Target, the phosphonate C-P lyase system protein PhnG from Bacillota: MNEEHLRTILHRVNNGILSQLARSVLAASPEVRVIKPPQVGLVMMQARETVENEPFNLGEVLVTECTVALGEATGWGCCLGDDPERAYHLAVLDLALHLGVGPVDGIRAALLAEEERILREDGAEFANIARSRVQFEVLG

Starting minibinder, 82 residues: MEERIIRLDDDVVLRIRELSDTEVEAIIEEKRDDGAILELEFFIDREPEEAFQLAEAIAANYRELFERVRRARGESLSEEER

This is the structural model for those sequences.
């Protein structure tokens, strides 16, 4: 529940934040091993726009995946594009959140703060629209 | 089969549908200001748990993916056309 929500945030944060968080895990748990090094794969995508009703192939997009382990536990990371460091850092963070190893409380707090920042930016725009709509409908 | 819908933004949704034990369909939908719906469809040949996570990872980059579509279509050039 909370961990799935945290994974959603993980995929939206920038590489700088991910690197910082992943390195804190690695500092606390230097025995983390790479099981499957970052490797690029392909995913086929097709785009369609209903107004013009003309589908076209976006083609194959690259994804990068990585698997790490600590003891018998594994962590898996994946991202769009050829980005081996991001895939690696995501795998490390997946492992940390799954096992509860490293500075997990700090990691959770940082991810929730990042979500709050994203929502505040989107929410400020949304709240302005919603506030106008609610205020208008209530006073109507 | 199981279907999951995840809101990525006010106007962007990820729909994930399990087609079989080894195939998942994912669709990223964006509702544009003119009422058009842009859909990015892709299939992931993996067990559902991994496929859901991969679909989410790809969908997190929906802005870049939609920009690729716009570039392929030769999108708006309003200021450059003056």
């Amino acid at each position: 529940m909370n961990e799935e929500h945290l994974r959603t945030i993980l995929h939206r944060v920038n590489n700088g934040i991910l690197s910082q968080l992943a390195r804190s895990v690695l500092a606390a748990s230097p025995e983390v091993r790479v099981i499957k090094p970052p490797q690029v794969g392909l995913v086929m995508m097709q785009a369609r726009e209903t107004v013009e009703n003309e589908p076209f192939n976006l083609g194959e997009v690259l994804v990068t995946e990585c698997t790490v382990a600590l003891g018998e536990a594994t962590g898996w990371g994946c991202c769009l594009g050829d980005d081996p460091e991001r895939a690696y850092h995501l795998a490390v963070l997946d492992l940390a959140l799954h096992l509860g190893v490293g500075p997990v409380d700090g990691i959770r707090a940082a991810l929730l703060a990042e979500e709050e920042r994203i929502l505040r930016e989107d929410g400020a725009e949304f709240a302005n629209i919603a506030r106008s709509r609610v205020q208008f409908e209530v006073l109507g | 089969m199981e279907e999951r819908i995840i809101r990525l933004d006010d106007d962007v949704v990820l729909r994930i549908r399990e087609l079989s034990d080894t195939e998942v369909e994912a669709i990223i939908e964006e509702k544009r200001d003119d009422g058009a719906i842009l859909e990015l469809e892709f299939f992931i040949d993996r067990e559902p748990e991994e496929a859901f996570q991969l679909a989410e990872a790809i969908a997190a980059n929906y802005r870049e993916l939609f920009e690729r579509v716009r570039r392929a279509r030769g999108e708006s050039l309003s200021e450059e056309e003056r």

The site comprised the target's strand residues Val43 to Glu49 and the loop that follows, a sheet surface including Trp76, Cys78 and Leu80, and a helical stretch from Glu4 to Arg12. The binder's fourth strand paired with the target's through backbone hydrogen bonds, while its helix lay across the sheet. Nothing was measured experimentally; all structures and outcomes were computed predictions.

## Candidate 1: E39R/R68H

The verdict on E39R/R68H was essentially unchanged predicted binding. On the binder's pairing strand, Arg39 kept the backbone hydrogen bond that glutamate had made to target Arg48. In the helix, Arg68 had only grazed target Leu58 and Val61, and histidine found no lasting contact. The pose shifted, and neither mutation was retained.

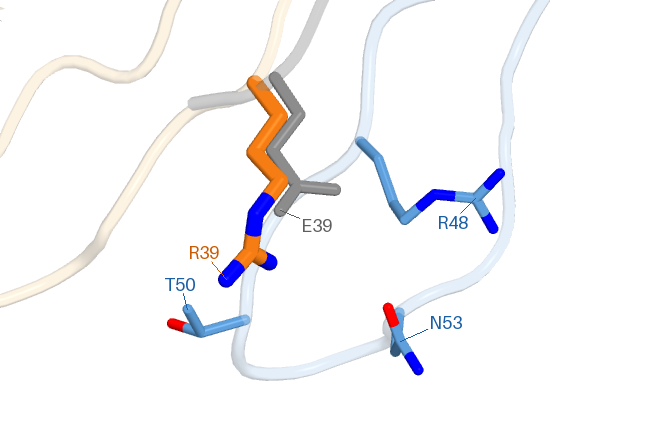
E39R, with the old side chain in gray, the new one in orange, and target Arg48, Thr50 and Asn53 in blue. Only one of the repeated predictions is pictured each time, with dashes for its possible hydrogen bonds; some don't hold up in repeat predictions, and the text doesn't count them.

## Candidate 2: E39D

What E39D did was strengthen predicted binding, and this variant became the parent sequence. The shorter acid preserved the backbone bond to target Arg48, while binder Glu50 gained a salt bridge to target Lys36. With no new contact at position 39 itself, the benefit may have been indirect.

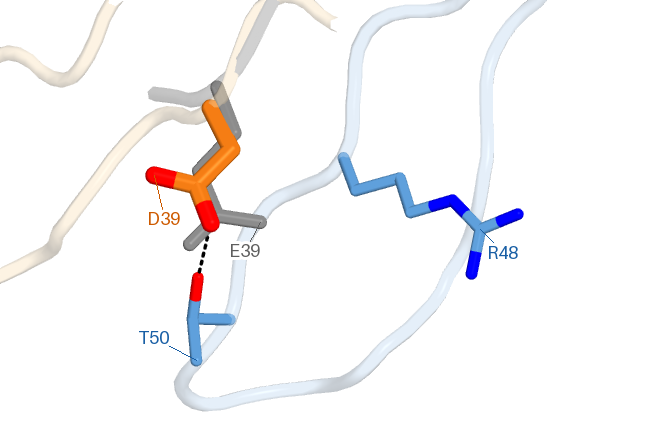
E39D beside target Arg48 and Thr50, with the old binder laid onto the new pose.

## Candidate 3: R63H

Introducing R63H improved modelled binding, and the mutation was carried forward. Arg63, in the binder's helix, had rested against target Arg12, placing two positive charges together. Histidine kept the packing and added a hydrogen bond to Arg12. Being mostly uncharged, it probably also relieved the repulsion.

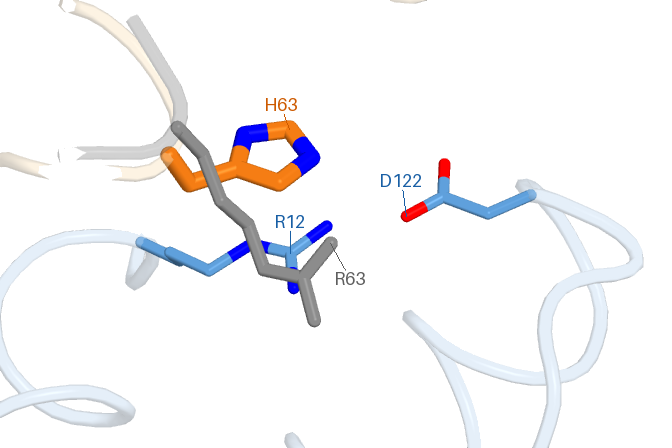
R63H with target Arg12 and Asp122.

## Candidate 4: E56L

Against the target, E56L was a predicted regression from the parent sequence. Glu56 in the binder's helix had formed a salt bridge with target Arg7, whereas leucine merely brushed Thr8 and His11. The pose moved, and binder Glu50 lost its bridge to Lys36. The sparse new contact apparently did not repay these losses.

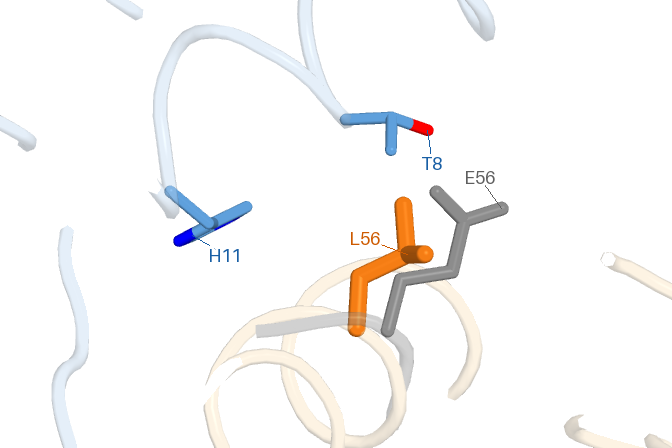
E56L near target Thr8 and His11, with the old binder laid onto the new pose.

## Candidate 5: F43P

The verdict on F43P was reduced predicted binding. Phe43, on the binder's pairing strand, had scarcely reached target Met44. Proline packed against that residue, but the pose changed and the bridge from binder Glu50 to Lys36 disappeared. Proline lacks an amide hydrogen and restricts the backbone, so it may have distorted the strand.

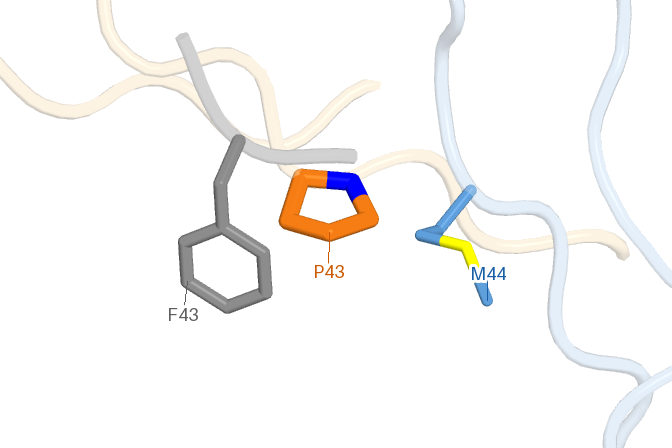
F43P next to target Met44.

## Candidate 6: E41I/E56L

The E41I/E56L variant was predicted to bind about as well as the parent sequence and was not adopted. Binder Ile41 kept the backbone bond to target Gln46 and added packing against Arg48, which also formed a salt bridge with binder Asp39. Leu56 again gave up the Arg7 bridge, but in this shifted pose it lay against Arg7 and His11. Since E56L alone had been unfavorable, isoleucine, a residue well suited to strands, seemed to compensate in this background.

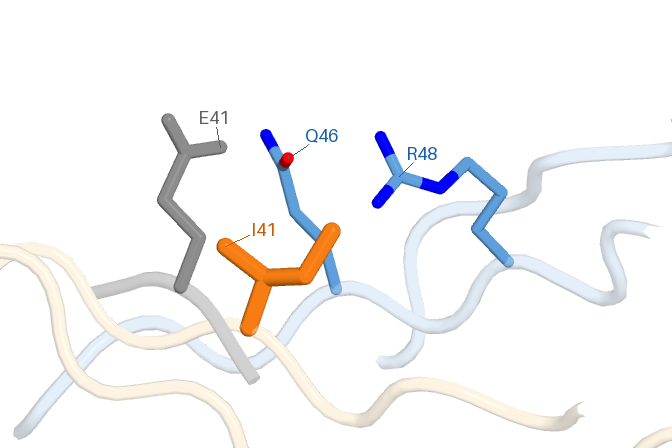
E41I with target Gln46 and Arg48.

## Candidate 7: D9Y

For D9Y, the computed verdict was a loss. Asp9, on the binder's first strand, had no persistent target contact in the parent sequence, and tyrosine reached target Phe126. However, binder Leu40, Glu50 and Leu54 lost their packing against Met45, Trp76 and Glu65, respectively. A peripheral aromatic contact appeared to come at the expense of the central interface.

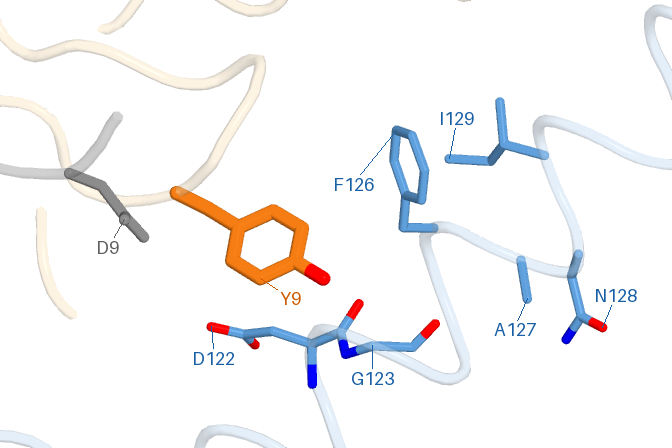
D9Y with target Asp122, Phe126 and neighboring residues.

## Candidate 8: E50Q

What E50Q did was weaken predicted binding. Glu50 in the binder's helix had both packed against target Trp76 and paired with Lys36. Glutamine, similar in size but neutral, preserved the packing without the salt bridge, and the pose shifted. This suggested that the charge itself mattered.

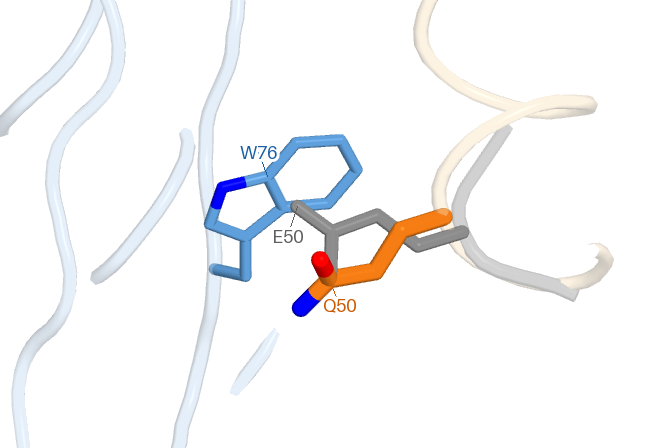
E50Q against target Trp76, with the old binder laid onto the new pose.

## Candidate 9: D9G/E41I

Introducing D9G/E41I brought a decline in modelled binding. Like aspartate, binder Gly9 made no stable target contact. Ile41 again held the backbone bond to target Gln46 and packed against Arg48, while the pose moved and binder Glu50 lost Lys36. Glycine may have loosened the first strand, but neither mutation was tested alone, so the cause remained open.

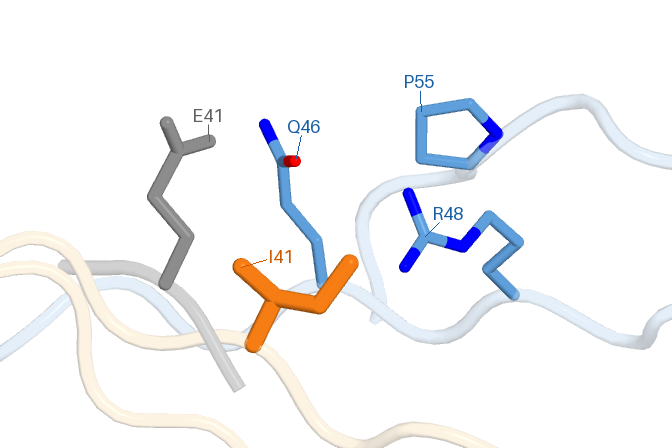
E41I with target Gln46, Arg48 and Pro55.

## Candidate 10: E64L

Relative to the parent sequence, E64L was a predicted step backward. Both glutamate and leucine at this position in the binder's helix packed against target Leu80, so the more hydrophobic residue gained no new partner. Nearby packing rearranged, with binder Ile58 trading Cys78 for Val63. These contacts did not clearly explain the decline.

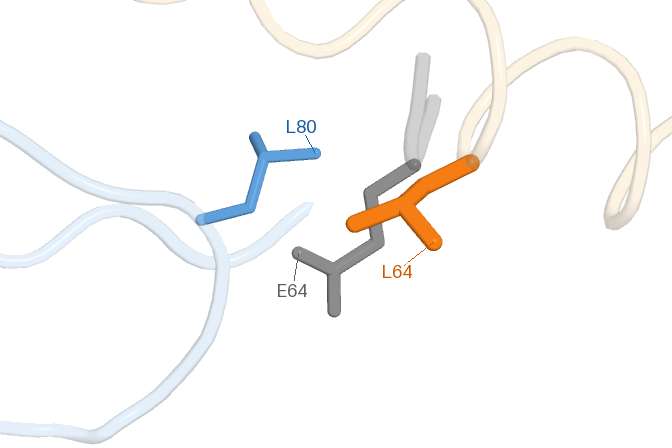
E64L beside target Leu80.

## Candidate 11: I37Q/A60L

The verdict on I37Q/A60L was improved predicted binding, and both mutations entered the parent sequence. On the binder's pairing strand, Gln37 reproduced isoleucine's backbone hydrogen bonds and packing with target Thr50. In the helix, Ala60 had touched only target His11, whereas leucine spanned Arg7, Thr8 and His11. Fuller coverage of the target's helix was a plausible explanation, although the two mutations were never separated.

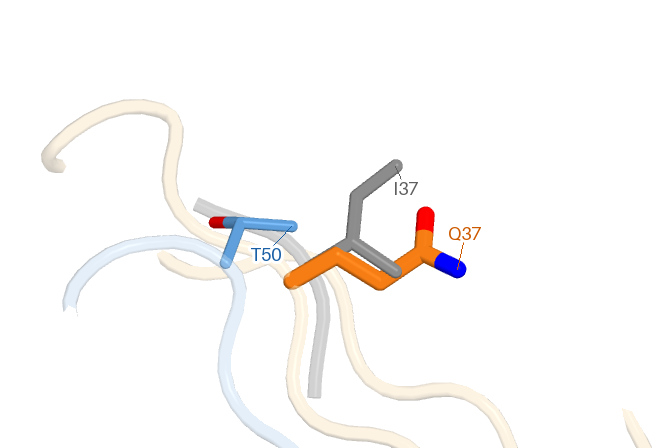
I37Q alongside target Thr50.

## Candidate 12: R73K

The R73K variant was judged equivalent in predicted binding, and arginine stayed. Near the end of the binder's helix, Arg73 had formed salt bridges with target Glu49 and Glu52 and packed against Glu49 and Phe56. Lysine kept both bridges and the Phe56 contact, as expected of another long, positive side chain.

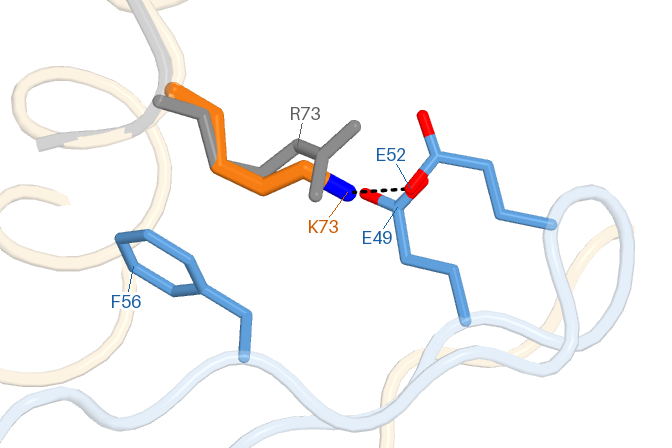
R73K with target Glu49, Glu52 and Phe56.

## Candidate 13: E50K

For E50K, the computed verdict was a large loss. Binder Lys50 still packed against target Trp76, but the Lys36 bridge was gone and the pose shifted. Glutamate's unfavorable proximity to target Glu65 also disappeared, evidently without making up the difference. Neutralizing this position had been harmful and reversing its charge was more so, consistent with Lys36 favoring an acidic partner.

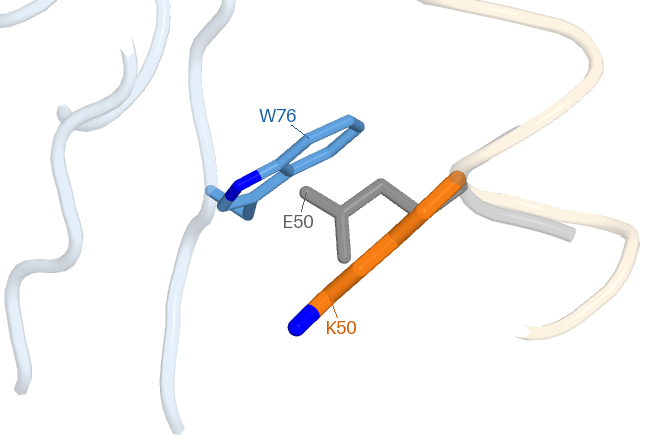
E50K against target Trp76, with the old binder laid onto the new pose.

## Candidate 14: R73H

R73H left predicted binding much as it was and was not kept. Binder His73 lost the salt bridges to target Glu49 and Glu52 and only skimmed Phe56. Those bridges therefore seemed to contribute little, perhaps because exposed charges are already well satisfied by water.

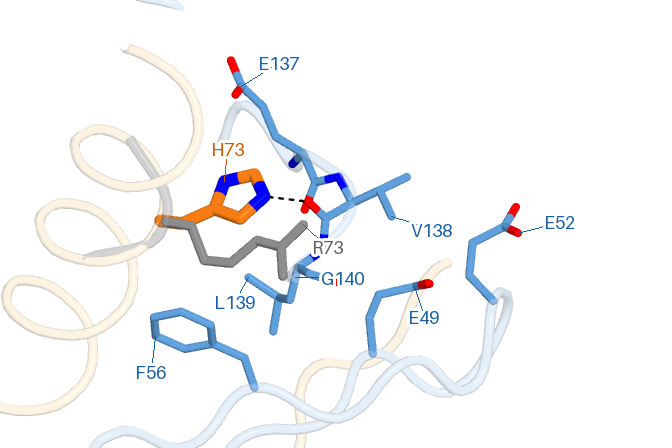
R73H with target Glu49, Glu52, Phe56 and the segment from Glu137 to Gly140.

## Candidate 15: E64I

Introducing E64I lowered modelled binding. Isoleucine packed against target Leu80, as glutamate had, but the pose moved and binder Glu50 lost its bridge to Lys36. Branching near the backbone suits helices poorly, yet could not account for the earlier decline with leucine. Together, the two results suggested that this position preferred its polar residue.

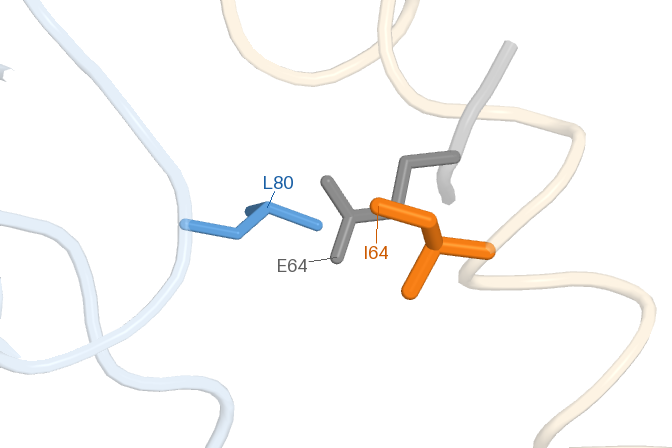
E64I beside target Leu80.

## Candidate 16: D39Q

Against the target, D39Q showed no clear predicted change from the parent sequence, and aspartate remained. Binder Gln39 kept the backbone bond to target Arg48, added another hydrogen bond to it and packed against Thr50, while binder Leu38 lost contact with Glu49. A negative charge at position 39 thus appeared dispensable.

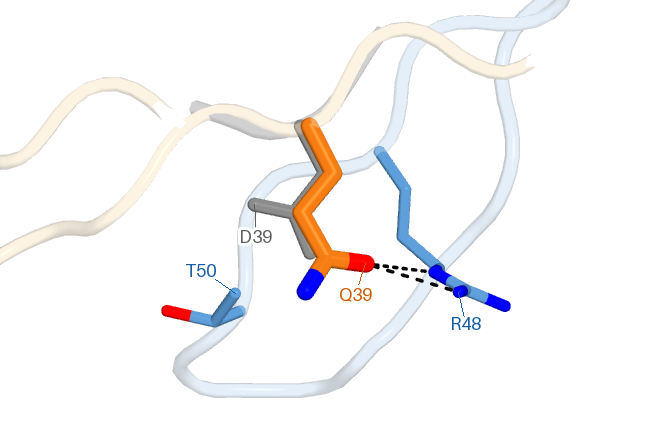
D39Q with target Arg48 and Thr50.

## The resulting design and its interface

The best design carried I37Q/E39D/A60L/R63H. It was predicted to bind far better than the starting sequence, and its interface was modelled with confidence.

Final sequence: MEERIIRLDDDVVLRIRELSDTEVEAIIEEKRDDGAQLDLEFFIDREPEEAFQLAEAIALNYHELFERVRRARGESLSEEER

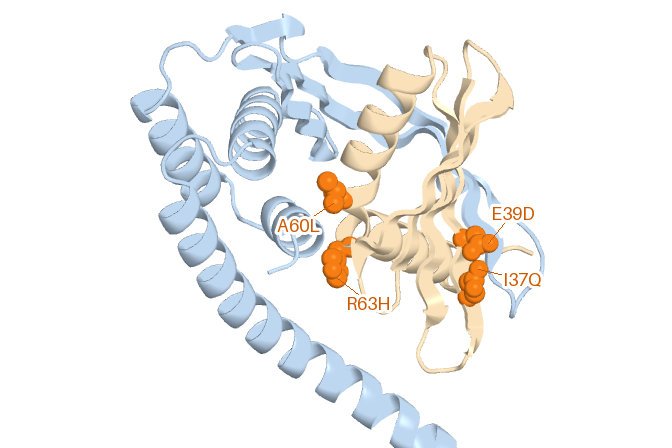
The final complex, with the target in pale blue, the binder in pale orange and the side chains that differ from the start as orange spheres.

The predictions favored an intact pairing strand, with the backbone of binder residues 37, 39 and 41 bonded to target Thr50, Arg48 and Gln46. Position 39 did well with either aspartate or glutamine. Binder Leu40, Phe42, Ile58, Leu65 and Val69 supplied hydrophobic packing over target Val43, Met45, Ala47, Leu58, Cys78 and Leu80, although these binder positions were never varied.

Along the binder's helix, the clearest predicted preference was for an acid at position 50, facing target Lys36. The models also favored glutamate at 56 opposite Arg7, histidine rather than arginine at 63 beside Arg12, and, with less certainty because it arrived with Gln37, leucine at 60 against the target's helix. Position 73 was tolerant despite its salt bridges.

The changes to avoid, on these predictions, were above all a positive charge at binder position 50, along with a neutral amide there, proline at 43, leucine alone at 56, leucine or isoleucine at 64, and tyrosine at 9.